# Shaping a nanobody against pyrrolidone-carboxylate peptidase

The target, pyrrolidone-carboxylate peptidase: MRTLVTGFGPFLTVTDNPSQRLAEGSGRPFEVLEVSYAAADAFLASLDPERFDTLLMLGVAKGRELPTPELYARNWRGDTPDVQGKSLPGPIEPSEPLLIESTLWDPHLLADLEVSLNLHTSLDAGSYLCNYASYRALRMFPKKRIGFLHVPPFEKLPQDRQADLLAAVLQKIEA

The starting nanobody, numbered sequentially along its chain: QVQLQESGGGLVQPGGSLRLSCAASGTTFTPLPFGWYRQAPGKERELVASILSDAITVYAESVEGRFTISRDNVKNTLYLQMNSLKPEDTAMYYCRDLREESWGQGTQVTVSS

Predicted starting complex, target first:
Amino acid sequence: MRTLVTGFGPFLTVTDNPSQRLAEGSGRPFEVLEVSYAAADAFLASLDPERFDTLLMLGVAKGRELPTPELYARNWRGDTPDVQGKSLPGPIEPSEPLLIESTLWDPHLLADLEVSLNLHTSLDAGSYLCNYASYRALRMFPKKRIGFLHVPPFEKLPQDRQADLLAAVLQKIEA
Amino acid sequence: QVQLQESGGGLVQPGGSLRLSCAASGTTFTPLPFGWYRQAPGKERELVASILSDAITVYAESVEGRFTISRDNVKNTLYLQMNSLKPEDTAMYYCRDLREESWGQGTQVTVSS
């Protein structure tokens, strides 16, 4: 099982993004993405489907207390500009359904994460770069295992605890 | 579902050019994302160019500036323009719908004086 992990870099008031630190410390091949539409697209265009089986994308969510699997990505961009100032509100792919389901977070895996790690599933990844990157990845690589995990700020859950939880999640993904 | 067939390979001298074609059949749209791979004798197959949309292309360092990936939605045809060819570009070239796991037969490119 070849797992690639991503995190996001600084944006807005987030000067030290926990998703970057967690990806860097994951023990897997990783990339840190600028919080921009251009960087997300360039990263995805650079991926060789012959070199990975699973893509786990990490991003920070201020309102979460624990790492949170995202069951869906939305076919939507909100109107908040990215770090390059680009604002592209509207459907990502106008002729496609509003929601796409993660290909990583199957019901058995989600049940195990809840029972063993107390991690609960989210149905709404928002409409910013975390959601955009997840949606695009799922559309581009439908035969790969692709999931998004929102992570809380380190002031809500310390880095060492989040690193331990991420290691446990990765072990269950790769079992 | 979508079937891709490579053509346009051949023997060419160093510094020359070739245009590889990838015909898409069984489709109402040109497949995206797609890429061109190559495999030289004794080497692993490598991704040399990919296209996510008409505005988003990525190239391996070894071919950047010399190769151009493109598509023609009217003809349902995908291309790799190869300029300034070198002997190390000698390989079997494959086009691929990056969402799929299957390979075609490829088209041979040989760069030799």

Every structure and every verdict on binding here comes from a computed prediction, not a measurement.

## CDR1 and CDR2 at the target's helices

The nanobody's L52, in CDR2, rests against the target's D41, A45 and M140. What does L52K do to the interface?

Result: Predicted affinity decreases sharply, and the starting sequence remains the working design. The model finds no convincing placement for this variant. Lysine might seem a natural partner for D41, but the nonpolar A45 and M140 probably suit leucine better than a charged side chain.

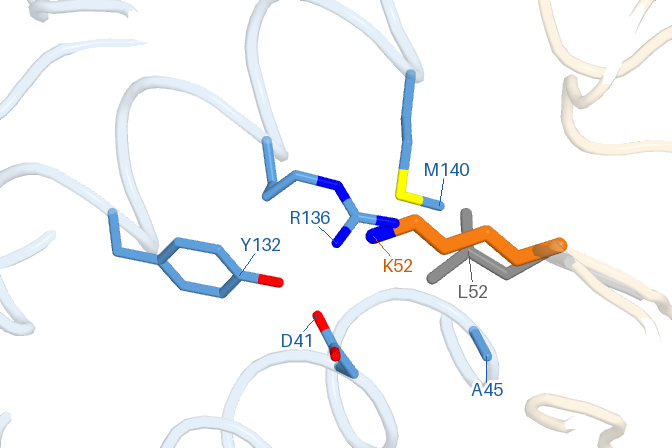
L52K overlaid on the earlier pose, with the old side chain gray, the new one orange, and target residues including D41, A45 and M140 blue. Dashes in these pictures mark polar contacts in a single prediction; the text goes by what most predictions agree on, which may be fewer bonds.

In the binder, P33 of CDR1 touches target M140, while S53 of CDR2 has no stable partner. How does P33K/S53D fare?

Result: The modelled interface improves, and this becomes the working design. K33 hydrogen-bonds to the target backbone at A45 and L47 and lies against A45 and F141, while D53 forms a salt bridge with target R136. Lysine can reach backbone oxygens with its tip while its carbon stem meets nonpolar neighbours. Either change, or both, could explain the gain.

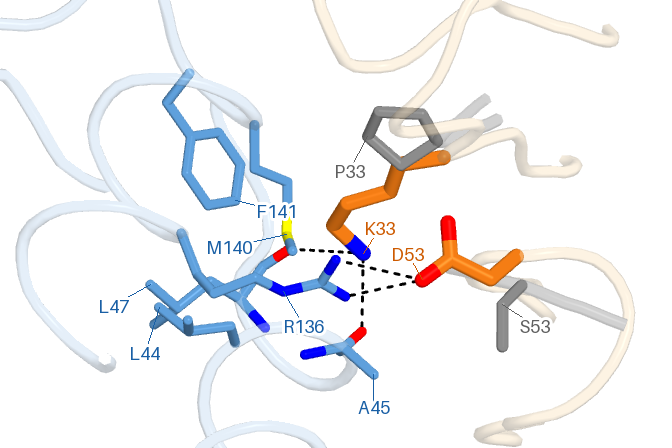
P33K/S53D beside target A45, L47, R136 and F141.

## CDR3 and the target's loops

Binder P31 grazes target E93 and R136. In CDR3, R96 and E100 form salt bridges with target E50 and K143, and L98 sits on target P49. What follows from P31E/R96N/L98I/E100W?

Result: This variant is less likely to bind, by the model, and is dropped. It docks differently: I98 meets target Y72 and L99, W100 brushes target P97, and E31 and N96 find no lasting partner. Losing both salt bridges may remove what orients CDR3.

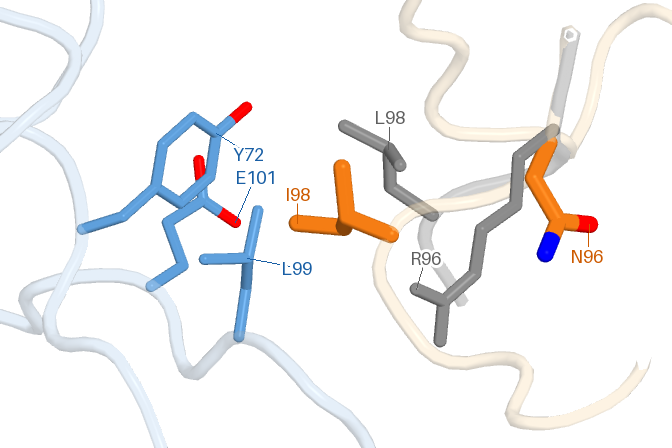
L98I and R96N near target Y72, L99 and E101, with the old binder overlaid on the new pose.

Binder S50 hydrogen-bonds to the backbone of target A45, D53 pairs with target R136, L98 touches target P49, and R99 lies along target M140 and P142. What about S50P/D53N/L98F/R99K?

Result: The modelled interface deteriorates badly, with no reliable pose to inspect. Proline lacks serine's hydroxyl and asparagine lacks aspartate's charge, so lost polar contacts are a plausible cause, though the CDR3 changes may also contribute.

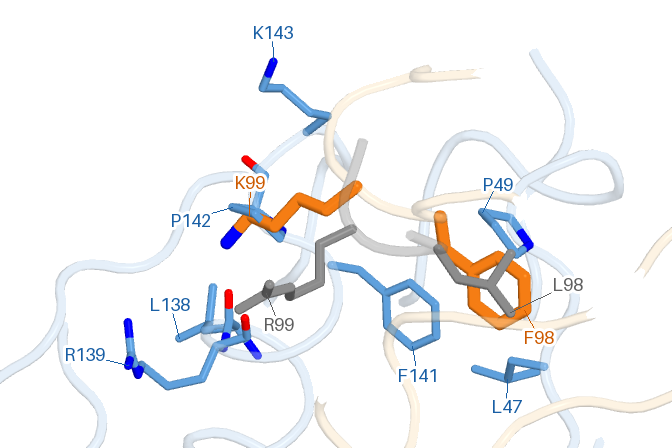
R99K and L98F overlaid on the earlier pose, near target P49, F141 and P142.

The binder's D54 makes no consistent contact, and its L98 still sits on target P49. Where does D54N/L98M lead?

Result: Predicted affinity increases, and both changes are carried forward. M98 reaches target F141 as well as P49, and binder R96 now touches P49 too. Flexible methionine may fit this nonpolar patch better. N54 has no stable partner, but removing a negative charge could also help.

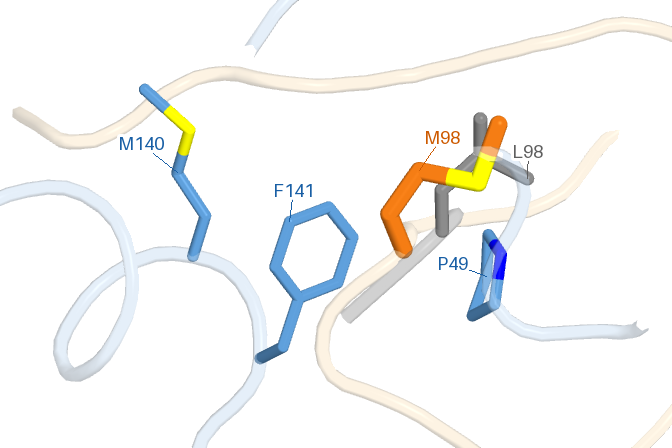
L98M with target P49, M140 and F141.

## Charged and polar contacts across the site

Binder K33 bonds to the target backbone at A45 and L47, and binder R96 touches target P49 while pairing with E50. What happens when K33L/R96I makes both nonpolar?

Result: By the model, binding becomes far less likely. L33 still touches target A45 and F141, but its side chain cannot hydrogen-bond, and I96 only skims P49. Binder E100 also loses its salt bridge to target K143. Nonpolar contact apparently cannot replace these polar links.

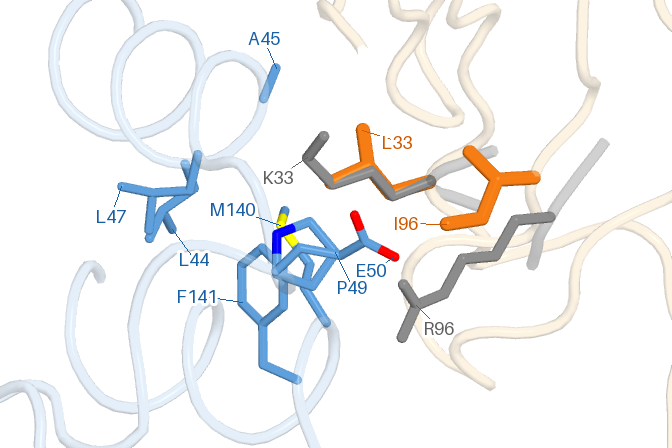
K33L/R96I among target A45, L47, P49, E50 and F141.

Binder T30 brushes target E93, and D53 pairs with target R136 while lying near the like-charged D41. Binder R99 covers target M140 and P142, and E101 meets target K143. How does T30D/D53S/R99S/E101G compare?

Result: There is a large decrease in predicted affinity, and the model cannot settle on a pose. Giving up the R136 salt bridge while shortening two CDR3 side chains may strip away too much contact.

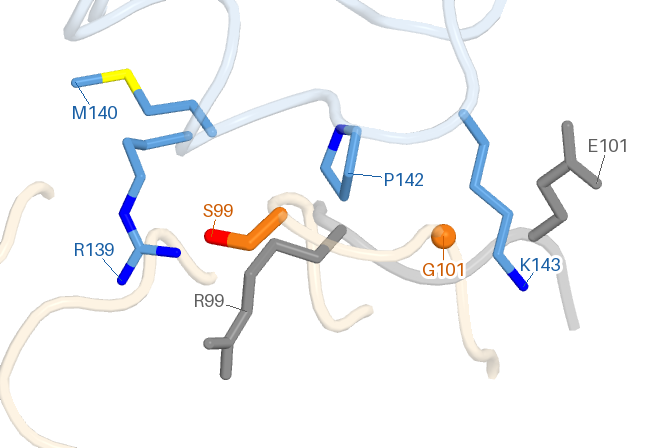
R99S and E101G overlaid on the earlier pose, beside target M140, P142 and K143.

The binder's D53 and R96 form salt bridges to target R136 and E50. What does D53T/R96K bring?

Result: The modelled interface deteriorates severely, leaving no trustworthy placement. Threonine has no charge to offer R136, and lysine, though positive, lacks arginine's reach and broad hydrogen-bonding end. Either difference could be responsible.

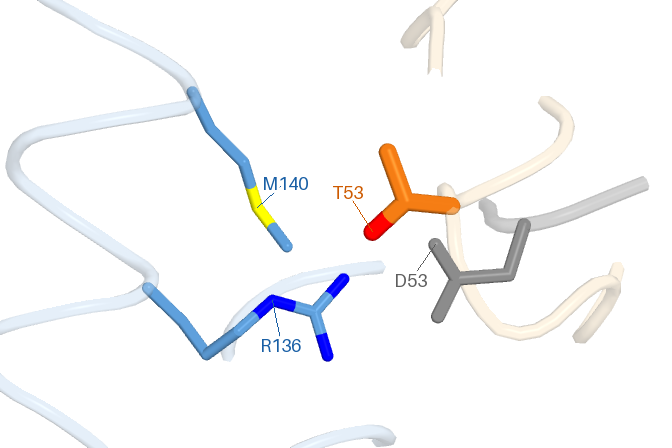
D53T overlaid on the earlier pose, near target R136 and M140.

Binder T30 grazes target E93, P31 has no regular partner, I56 rests on target D41 and A45, and R99 contacts target M140 and P142. What is the effect of T30E/P31A/I56V/R99Q?

Result: Predicted affinity decreases steeply. E30 and A31 hold no contact, V56 only skims the target helix, and Q99 hydrogen-bonds to the backbone of target R139. Elsewhere CDR3 shifts, losing its contact with target F141 and trading the salt bridge to K143 for a backbone hydrogen bond. These mixed exchanges do not clearly explain so large a drop.

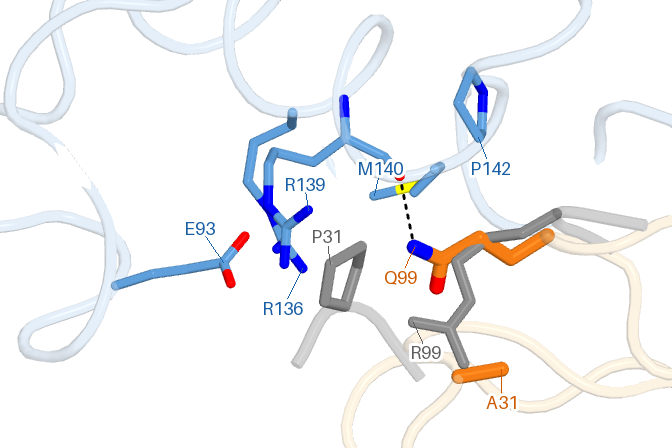
R99Q and P31A with target E93, R139, M140 and P142.

Binder S50 bonds to the backbone of target A45, and R99 lies over target M140 and P142. How does the model treat S50D/R99V?

Result: It rates the variant much less likely to bind and gives no dependable pose. Aspartate cannot donate a hydrogen bond as serine does, and it brings negative charge toward an already acidic stretch of the target. That may be the cause, although valine's share is unknown.

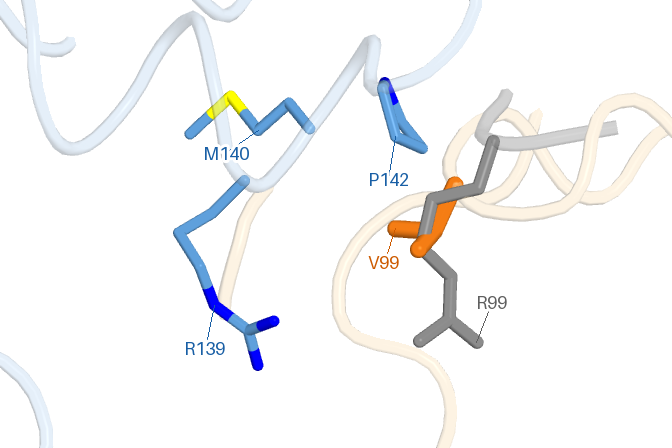
R99V overlaid on the earlier pose, beside target R139, M140 and P142.

## Around target D41, A45 and M140

The binder's I56 leans on target D41 and A45. What does I56V, which removes a single methyl group, do alone?

Result: The modelled interface improves greatly, giving a new working design. V56 keeps the D41 contact, binder N54 gains a hydrogen bond to D41, and binder K33 reaches target M140, although the salt bridge to target K143 is lost. The smaller side chain may let CDR2 settle against the helix. This suggests that the earlier variant containing I56V suffers from its other changes, or from the combination.

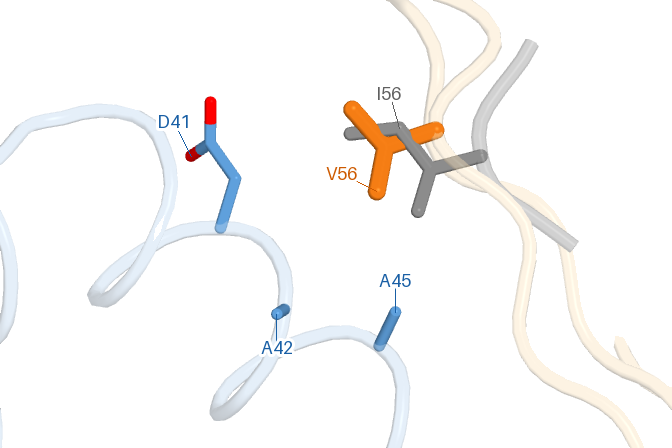
I56V next to target D41, A42 and A45.

Binder L52 now nestles among target D41, L44, A45 and M140. In CDR3, R96 pairs with target E50, R99 touches target P142, and E100 brushes target K143. What comes of L52G/R96H/R99F/E100I?

Result: Predicted affinity decreases drastically, and no credible complex emerges. Glycine probably leaves a gap where leucine sat, and mostly neutral histidine is a poor substitute in a salt bridge, but neither change is tested alone.

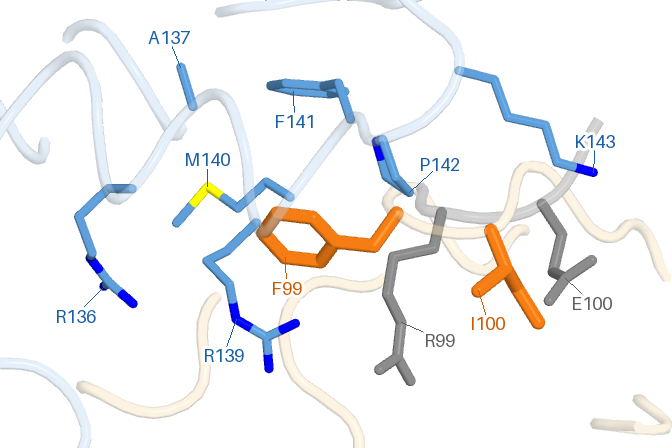
R99F and E100I overlaid on the earlier pose, near target M140, P142 and K143.

With binder S50 bonded to the backbone of target A45 and L52 filling the patch between target D41 and M140, how does S50D/L52V perform?

Result: The variant is far less likely to bind, by the model, which cannot place it with any certainty. Both variants carrying S50D fare poorly, casting suspicion on aspartate, though valine may also be too short to span the patch.

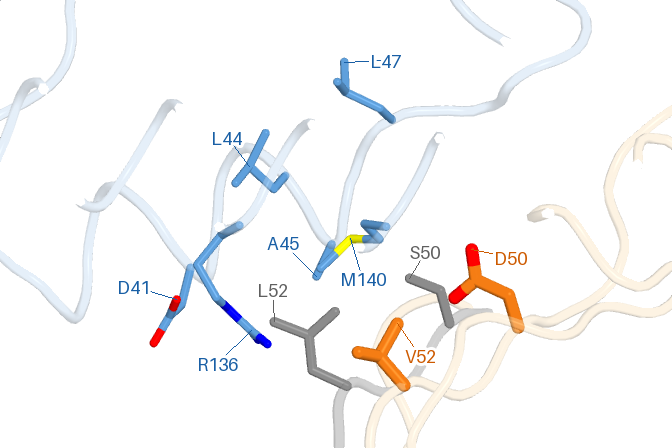
S50D/L52V with target D41, L44, A45 and M140.

Binder L32 lies against target R139 and M140, while L52 contacts target D41, L44, A45 and M140. What do the aromatic rings of L32F/L52Y do?

Result: The modelled interface deteriorates markedly. Y52 gains a hydrogen bond to target R136 but loses L44, F32 loses M140, and binder N54 no longer bonds to D41. The rings may disturb a close fit, which even a restored salt bridge to target K143 does not offset.

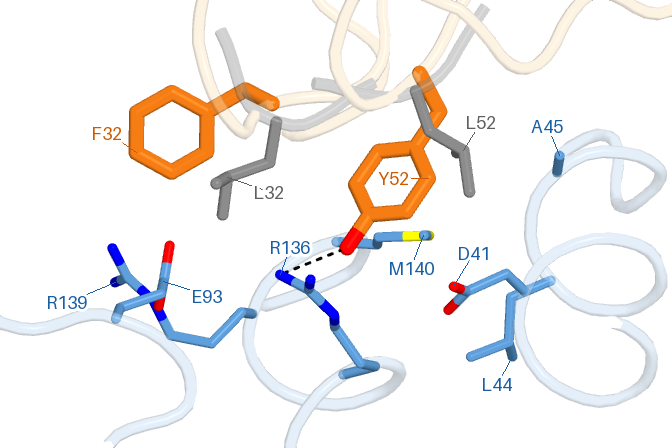
L32F/L52Y among target D41, L44, R136, R139 and M140.

## From target S46 across to K143

Binder F34 has no lasting target contact, and V58 rests on target A45 and S46. In CDR3, R99 touches target P142 and E100 grazes target K143. How does F34M/V58S/R99T/E100D turn out?

Result: Binding is more likely, by the model, and all four changes enter the working design. T99 hydrogen-bonds to the backbone of target M140 and lies against M140 and P142, while D100 makes a backbone hydrogen bond to K143. S58 keeps valine's partners, and M34 has none. Shorter side chains may let CDR3 approach this loop more closely, though binder M98 loses target F141 and no single change can take the credit.

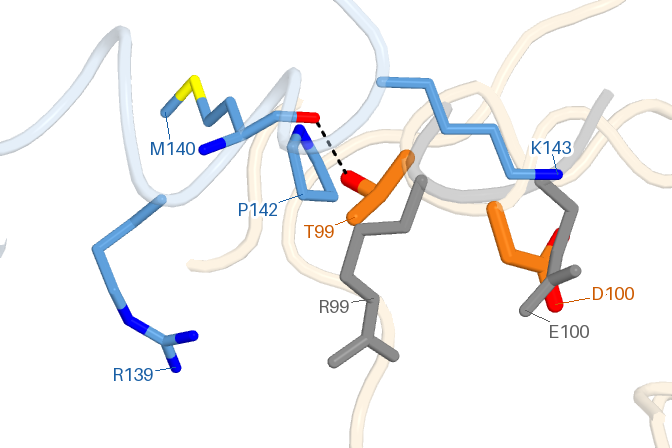
R99T and E100D beside target M140, P142 and K143.

Binder K33 bonds to the target backbone at L44, A45 and L47, and L52 fills the neighbouring patch. Binder N54 bonds to target D41, and R96 pairs with target E50. What does K33L/L52F/N54L/R96I yield?

Result: Predicted affinity decreases by a wide margin. L33 keeps only nonpolar contacts, F52 trades target L44 and A45 for R136, and L54 and I96 disengage. Binder D53 also loses its salt bridge. A new one between binder R45 and target E50 seems too little to replace the lost polar links.

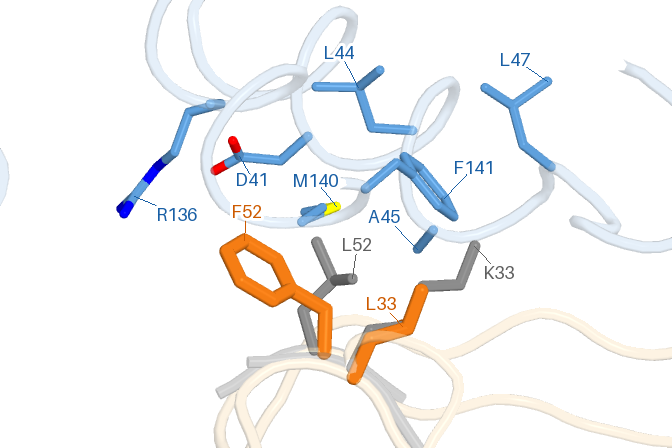
K33L and L52F with target L44, A45, L47, R136 and M140.

Binder L32 touches target R139 and M140, and binder E101 lies against target K143, close to the like-charged E50. What about L32M/E101D?

Result: Predicted affinity is essentially unchanged, so the working design stays. M32 adds contact with target R136, D101 keeps the same neighbours, and binder W103 loses target E50. These modest shifts may cancel.

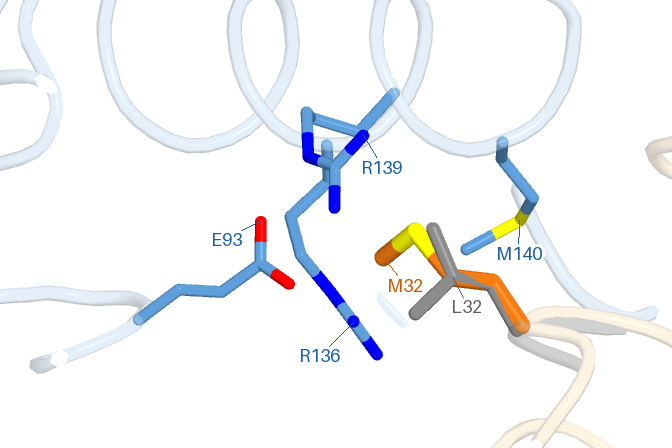
L32M near target R136, R139 and M140.

## The whole interface

The best design carries P33K/F34M/S53D/D54N/I56V/V58S/L98M/R99T/E100D. Its interface is confidently modelled, and its predicted binding is far better than the start's.

Its sequence: QVQLQESGGGLVQPGGSLRLSCAASGTTFTPLKMGWYRQAPGKERELVASILDNAVTSYAESVEGRFTISRDNVKNTLYLQMNSLKPEDTAMYYCRDMTDESWGQGTQVTVSS

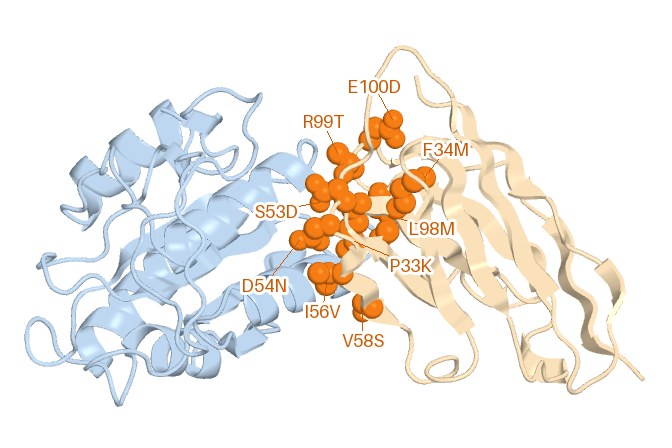
The final complex, with the target pale blue, the binder pale orange, and side chains that differ from the start as orange spheres.

The predictions favor a compact nonpolar centre surrounded by specific polar contacts. At the target's helices, they favor leucine at binder position 52 against A45 and M140, lysine at 33 and serine at 50 for bonds to the backbone, aspartate at 53 facing target R136, and asparagine at 54 with a small valine at 56 beside target D41. At the loops, they favor arginine at binder position 96 for target E50, methionine at 98 on target P49, and short polar residues at 99 and 100 along target M140 to K143.

They disfavor a positive charge at binder position 52, and variants with rings or smaller residues there also fare poorly, as do those with aspartate at 50 or nonpolar replacements for K33 and R96. Only L52K and I56V are tested alone, so the other preferences are inferred from combined changes.